# Mutating a minibinder against a PepSY-like protein

Our target is a beta-lactamase-inhibitor-like, PepSY-like protein from Flavobacteriaceae, possibly a single domain of it. The site combines strand residues, several of them aromatic, with loops rich in polar and acidic side chains.

Here is the target: MKKQLTFLIGILICFVSCNFSEKEKKAEIKITKPIVEEKSKKNIEEQKKENYQFVENDSIAHLWQSELESLTKSFSGFIVKTKLKQNNHDETQTDTIKTLTFDKSIIEVYSTDGFYAVWSADIKNSELPIWSYVKVGMKKYQLEKTLANRLKSDTIRLGNLEQTSVFEFYFSDDELDQVKFEGYVD

And here is our starting binder, with three helices: QKLTPAEKKLLEYLEKKYEKYKRLVENTDENSENYEEYKRKARKYKKLLKRFKGGDRAFFRFLQFLIP

This is the structural model for those sequences.
Amino acid sequence: MKKQLTFLIGILICFVSCNFSEKEKKAEIKITKPIVEEKSKKNIEEQKKENYQFVENDSIAHLWQSELESLTKSFSGFIVKTKLKQNNHDETQTDTIKTLTFDKSIIEVYSTDGFYAVWSADIKNSELPIWSYVKVGMKKYQLEKTLANRLKSDTIRLGNLEQTSVFEFYFSDDELDQVKFEGYVD
Amino acid sequence: QKLTPAEKKLLEYLEKKYEKYKRLVENTDENSENYEEYKRKARKYKKLLKRFKGGDRAFFRFLQFLIP
Repeated sequence: MKKQLTFLIGILICFVSCNFSEKEKKAEIKITKPIVEEKSKKNIEEQKKENYQFVENDSIAHLWQSELESLTKSFSGFIVKTKLKQNNHDETQTDTIKTLTFDKSIIEVYSTDGFYAVWSADIKNSELPIWSYVKVGMKKYQLEKTLANRLKSDTIRLGNLEQTSVFEFYFSDDELDQVKFEGYVD
Repeated sequence: QKLTPAEKKLLEYLEKKYEKYKRLVENTDENSENYEEYKRKARKYKKLLKRFKGGDRAFFRFLQFLIP
């Protein structure tokens, strides 16, 4: 049974309704995962083990966030699951939450009444570039050139000063394995 | 137009957060390892309050979705 023809329907809807995403608007990172509550020892150990390097660049953080939002609307391979949820703080409001998946990659989108924001992304597939050549599989030196910055850690956090739009790049053997994004609500 | 009850609660939340970190900045030695974190959070909530006062209600709905 290899009928995944259904994937196209979700993508077409995205393309057709593309309604202006105010690309110029920027969504910023906002934490956080509910799973944070579980803050298992794994999460703590990851933090303790990682020596990450922070690269502050407001312009790039906003540009790449905007490109990530465009990717959620243009890439045809996503399987889209949509949930409607009554808002916890305003029972008259229904929120639309979309989970976009492609193989090992997951992007979570909040979408309601003229507002669209990626608030979480975990990208492990090279088919999903964040911007131009910035994608899983790139070499560390290519990211160094893109950022005009020497990268001395295997974990790079790129964000604005308030850290409300933060990308995390995880390198292994000088090759990019994974990119995470946390969209700050701003 | 007047704020809804939910929007008033959100405004109160944001104001409390801003005041908290503003006071922490004022009461923390700038050489302390926590000082920069408090400044960063104070800037964050100040920016959120400015956006709140700009009337972007769709943004408020998103923020309310994220707050437990």

The structures are computed, and each change in binding reflects how a structure prediction model rates that variant's interface, so nothing here is measured.

At the outset, the binder's helix 3 lies across target Y110, F115, A117 and W119. Helix 2 meets target L161 through T164 and Y184, while helix 1 and the tail reach target D90 and H89, respectively. All mutations are in the binder, and each mutant is built from and compared with the best design so far, the incumbent.

## Q64M

Q64M is predicted to strengthen binding. This helix 3 position rests against target H89 before and after, and methionine may offer the ring a better nonpolar surface than glutamine does. The binder also repositions, with its R61 gaining a salt bridge to target D113, so the benefit could be indirect. We carry M64 forward.

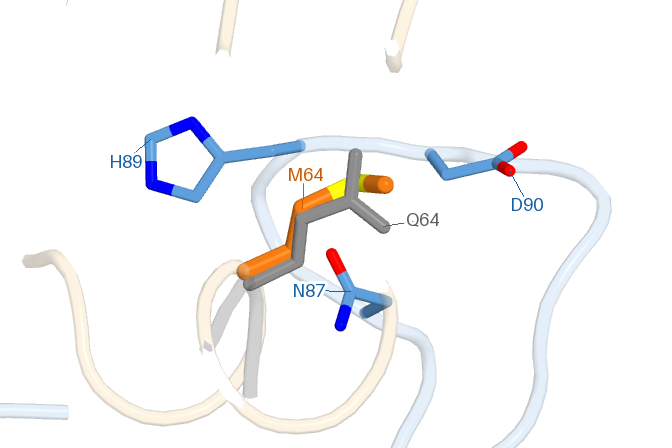
Q64M beside target N87, H89 and D90, with the old side chain gray, the new one orange and target residues blue. Here and below, any dashes link polar atoms that lie close in one sampled model; the text follows the consensus of the predictions, so the two can differ.

## Y13Q, E33I and P68S

With Y13Q, E33I and P68S, predicted affinity falls sharply. Position 13 in helix 1 loses its faint touch on target D186, and loop position 33 has no lasting contact either way. In the tail, P68 and I67 both had backbone hydrogen bonds to target H89. These vanish, as does the new salt bridge, and S68 merely grazes target K85. Perhaps proline's rigidity was holding the tail in place, though we cannot separate the three mutations.

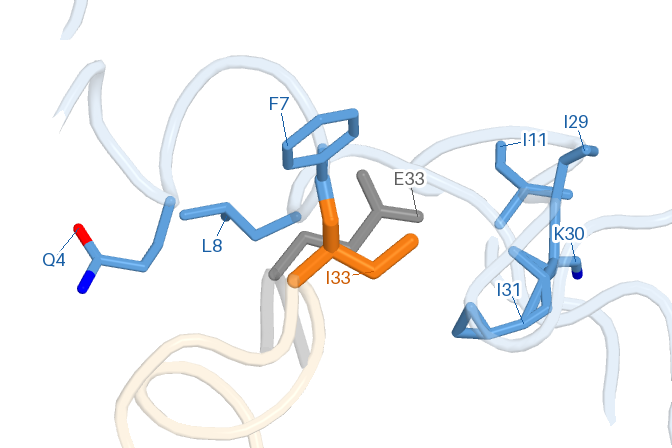
E33I, with target residues including I29, K30 and I31.

## F62M

F62M is computed to be unfavorable. From helix 3, the phenylalanine touches target Y110, F115, A117 and W119. Methionine keeps Y110 and F115 and reaches Y184, but gives up A117 and W119, while binder L66 loses Y184. In this setting, the broad ring seems to cover the aromatic patch better than a flexible chain.

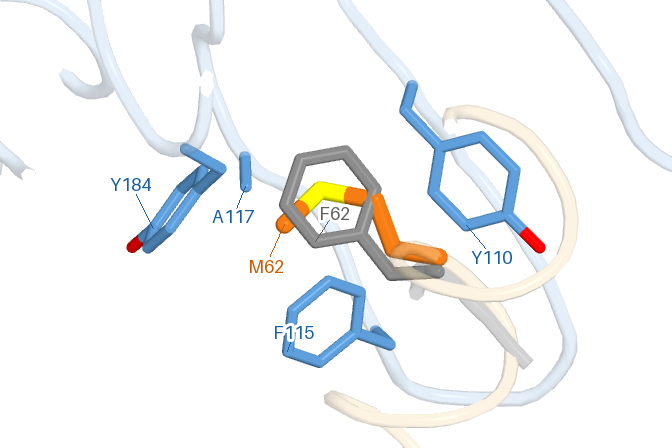
F62M among target Y110, F115, A117 and Y184.

## E33Q

E33Q leaves predicted binding essentially unchanged. Neither side chain makes a persistent contact from this loop, so the charge appears to matter little, even though binder R61 loses a hydrogen bond to target Q93 as the binder moves. The incumbent stays.

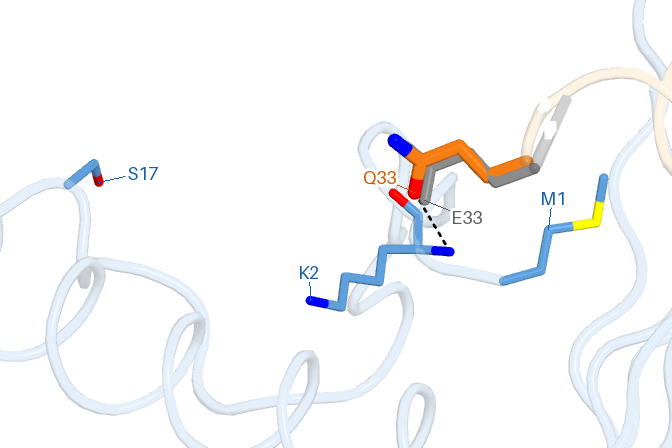
E33Q, with target M1, K2 and S17.

## Y13A, K17L and F59Y

For Y13A, K17L and F59Y, the predicted effect is negative. In helix 1, alanine gives up the marginal contact with target D186, and position 17 remains out of steady contact. In helix 3, tyrosine sits against target F115 just as phenylalanine did. Binder R61 again loses its bond to Q93, but that was tolerated with E33Q, so the contacts leave this decline unexplained.

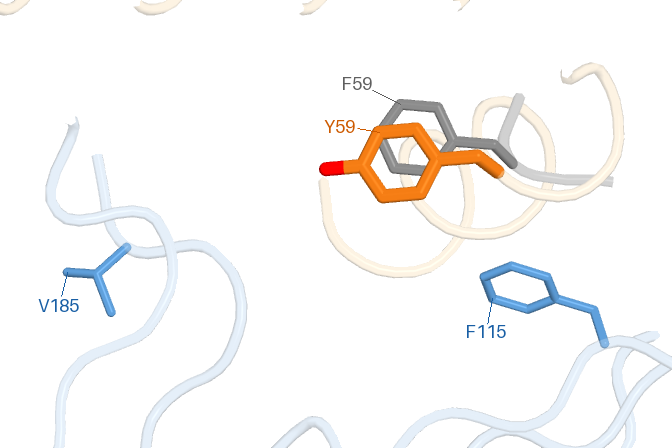
F59Y near target F115 and V185.

## E33M, R43K and F62M

Together, E33M, R43K and F62M are predicted to weaken binding greatly. Position 33 still has no stable partner. In helix 2, arginine lay against target L161, whereas the shorter lysine only brushes E162. M62 retains only target Y110 and F115, and binder F59 slips off F115. Loosening both helices at once may explain a larger fall than we saw with F62M alone.

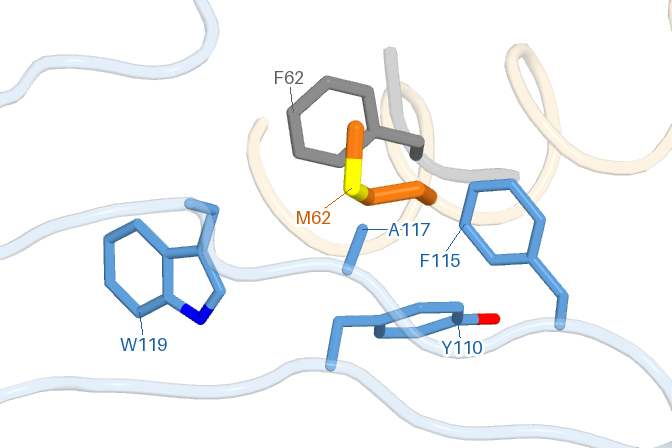
F62M beside target Y110, F115, A117 and W119.

## K44N, A58M and R61T

Predicted affinity falls with K44N, A58M and R61T. In helix 2, N44 keeps target T164 and adds a hydrogen bond to the V185 backbone. In helix 3, M58 stays against target F115, but binder F59 loses it. T61 still touches target Q93, yet drops arginine's hydrogen bond there and its salt bridge to D113. Short, neutral threonine cannot replace that ion pair, which is one plausible cost.

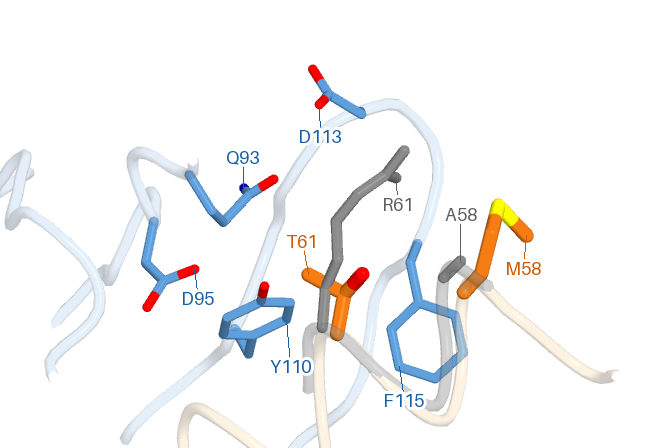
R61T and A58M, with target Q93, D95, Y110, D113 and F115.

## A6P, F52I and A58G

A6P, F52I and A58G are computed to be favorable. P6 keeps alanine's contact with target D90 and sits near the start of helix 1, where proline is usually well tolerated. Position 52 in helix 2 has no steady contact before or after, and G58 now only skims target F115.

As the binder resettles, its R40 gains a salt bridge to target D186 and its F65 backbone bonds to target N88, while the Y45 bond to D186 and some tail contacts with H89 disappear. The gain may come from this rearrangement, and all three mutations join the incumbent.

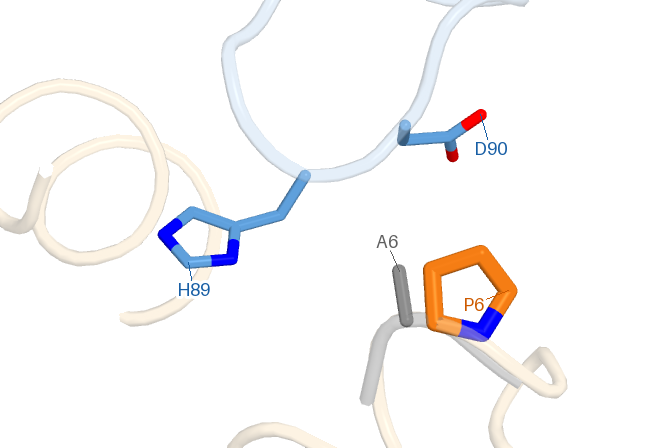
A6P beside target H89 and D90.

## R43I, G58I and F65T

The predicted effect of R43I, G58I and F65T is strongly negative. The model cannot place this mutant reliably, so we can reason only from the old contacts. R43 lay along target L161 and E162, G58 was just touching F115, and F65 nestled against I97, Y110 and W119. Threonine would probably leave much of that hydrophobic surface uncovered, and isoleucine at 58 might crowd F115.

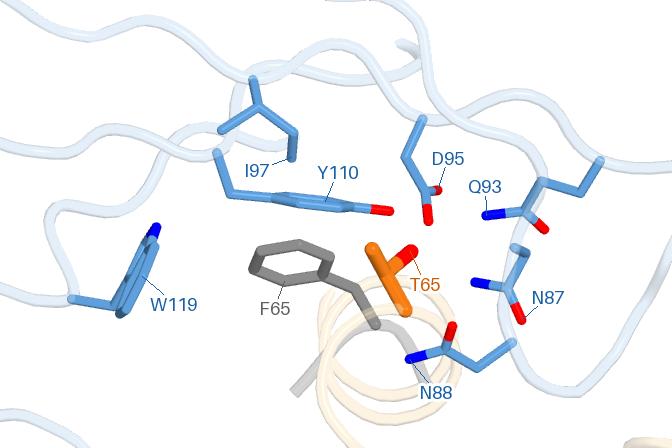
F65T laid onto the earlier design's pose, with target residues including I97, Y110 and W119.

## E37L, R40Y and K47Y

E37L, R40Y and K47Y, all in helix 2, are predicted to weaken binding. L37 removes a negative charge near target D186 and only grazes target I31. But Y40 keeps just target Q163, losing arginine's salt bridge to D186 and hydrogen bond to the E162 backbone. Y47 touches target E162 and T164, without lysine's salt bridge to E162. Binder L48 and R51 also let go of target Y184. These acidic loops appear to prefer positive partners to neutral rings.

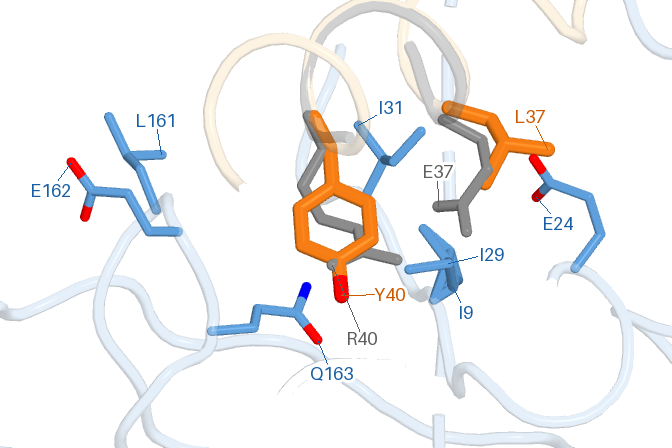
R40Y and E37L, with target residues including I31, L161, E162 and Q163.

## K41L

K41L makes no appreciable difference to predicted affinity. This helix 2 lysine forms a salt bridge with target D186, which leucine hardly reaches. Perhaps the bridge is dispensable because binder R40 and K44 also pair with that aspartate in the incumbent. We keep K41.

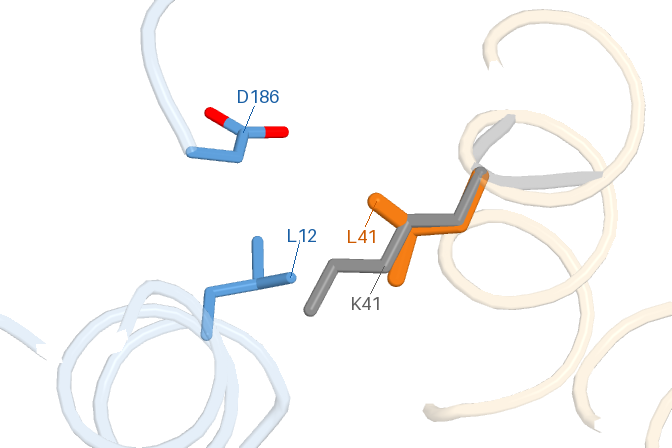
K41L, with target L12 and D186.

## F62K

With F62K, predicted affinity falls steeply. Lysine holds on to target Y110 and F115 but loses A117, W119 and Y184. Contacts to target L161, T164 and D186 also drop away from binder R43, K44 and R40, despite some gains elsewhere. Placing a charge in a largely nonpolar patch probably adds a desolvation cost to the loss of the ring.

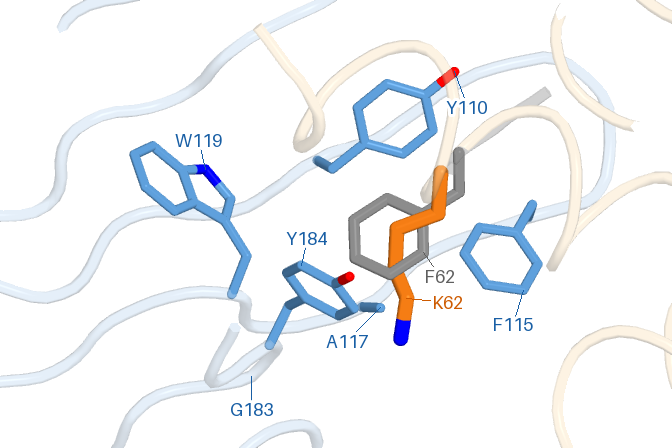
F62K among target Y110, F115, A117, W119, G183 and Y184.

## L10F, K44M, L48F and F62M

For L10F, K44M, L48F and F62M, the predicted effect is positive. In helix 1, F10 settles against target H89, which leucine scarcely reached. In helix 2, M44 keeps target T164 and trades its salt bridge to D186 for simple contact, while F48 adds T164 to leucine's contact with Y184. M62 keeps the phenylalanine's partners except W119. Binder T4 also gains a hydrogen bond to target D90, although R40 loses its salt bridge.

Remember that F62M alone was computed to be unfavorable. The added nonpolar surface may compensate for it, or may change which residue fits there. All four mutations go forward.

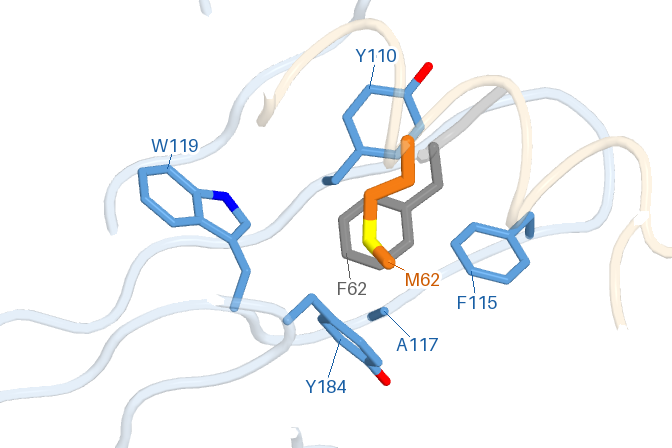
F62M among target Y110, F115, A117, W119 and Y184.

## E7Q, K17E and A42M

E7Q, K17E and A42M are predicted to strengthen binding. E7 in helix 1 sat close to target D90, acid beside acid, and neutral glutamine plausibly relieves that repulsion. Position 17 loses a slight contact with target D186, and position 42 in helix 2 has no steady contact either way. Meanwhile, binder R40 regains its bridge to D186, which M44 and Y45 release, and binder F48 and I67 reach target V185. This becomes the incumbent, with the credit undivided among the three.

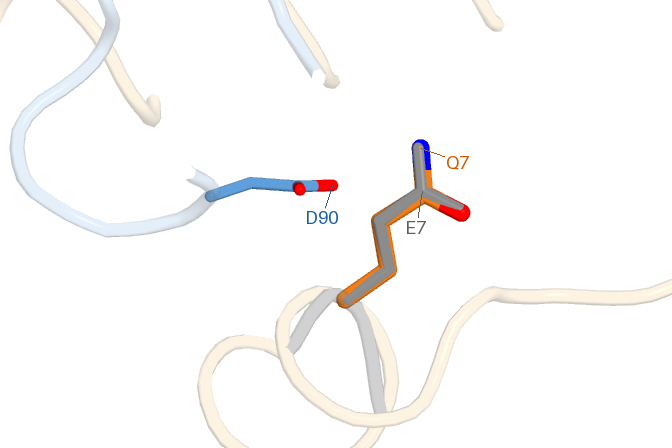
E7Q beside target D90.

## F10L, G58P and M62F

F10L, G58P and M62F are computed to be unfavorable. F62 recovers target A117 and W119, and P58 makes firmer contact with F115. However, L10 largely withdraws from target H89, and binder R40 loses its bridge to D186. Proline could also constrain helix 3 awkwardly. Since the mutations come together, we cannot conclude that methionine beats phenylalanine at 62.

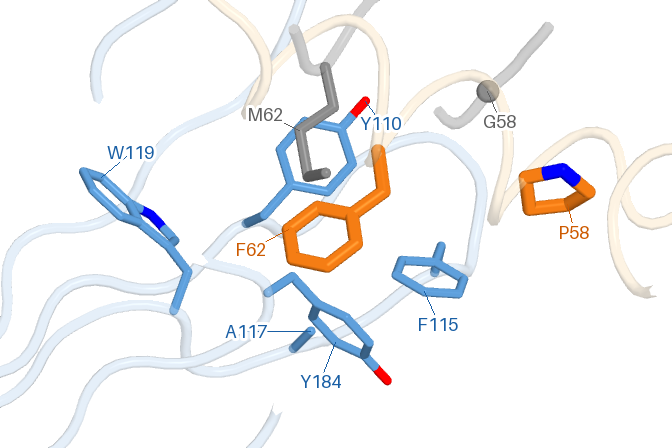
M62F and G58P, with target Y110, F115, A117, W119 and Y184.

## E36D, F65N and L66V

Predicted affinity falls a long way with E36D, F65N and L66V. Position 36 in helix 2 has no regular partner before or after. N65 hydrogen-bonds to target K85, N88 and D95 and still touches Y110 and W119, but loses I97. The shorter V66 keeps target W119 while losing Y184 and V185, as does binder F48. The new polar bonds apparently cannot make up for the lost hydrophobic contact.

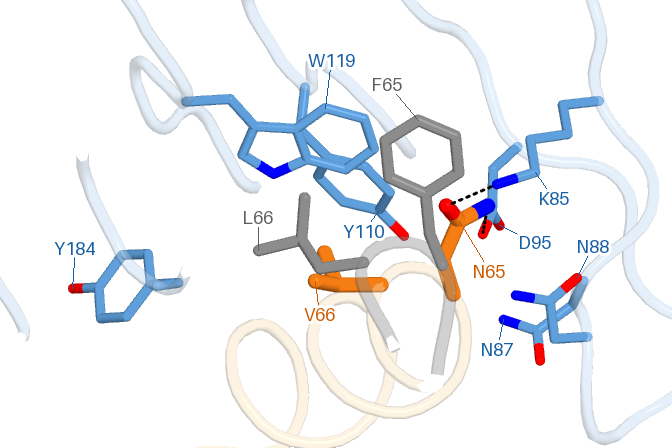
F65N and L66V, with target residues including K85, D95, Y110, W119 and Y184.

## What this target wants

The best design overall carries A6P, E7Q, L10F, K17E, A42M, K44M, L48F, F52I, A58G, F62M and Q64M. It is predicted to bind far better than the start, and its interface is modelled with confidence.

Here is its sequence: QKLTPPQKKFLEYLEKEYEKYKRLVENTDENSENYEEYKRKMRMYKKFLKRIKGGDRGFFRMLMFLIP

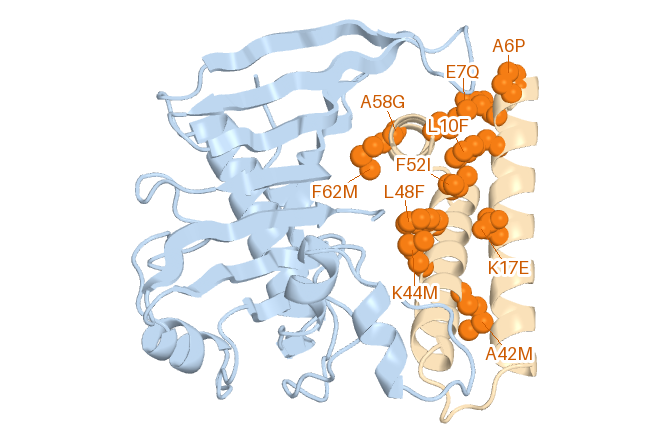
The final complex, with the target pale blue, the binder pale orange and side chains that differ from the start as orange spheres.

The predictions favor a hydrophobic face on helix 3, where binder positions 59, 62, 65 and 66 together cover target I97, Y110, F115, W119, Y184 and V185. That means a large nonpolar residue at 65, leucine at 66, and phenylalanine or, in suitable company, methionine at 62. Binder M44 and F48 extend this surface to target T164, while F10 and M64 meet target H89.

Around that core, they favor positive side chains facing the target's acids: R40 toward D186, K47 toward E162 and R61 toward D113. Binder K41 appears more expendable, and position 7 seems better left neutral beside target D90.

They disfavor a charge at 62, small polar residues at 65, and the combinations that strip those positive partners or loosen the tail's hold on target H89. Most of these preferences are inferred from grouped mutations, and position 62 reminds us that a substitution needs to be judged together with the rest of the design.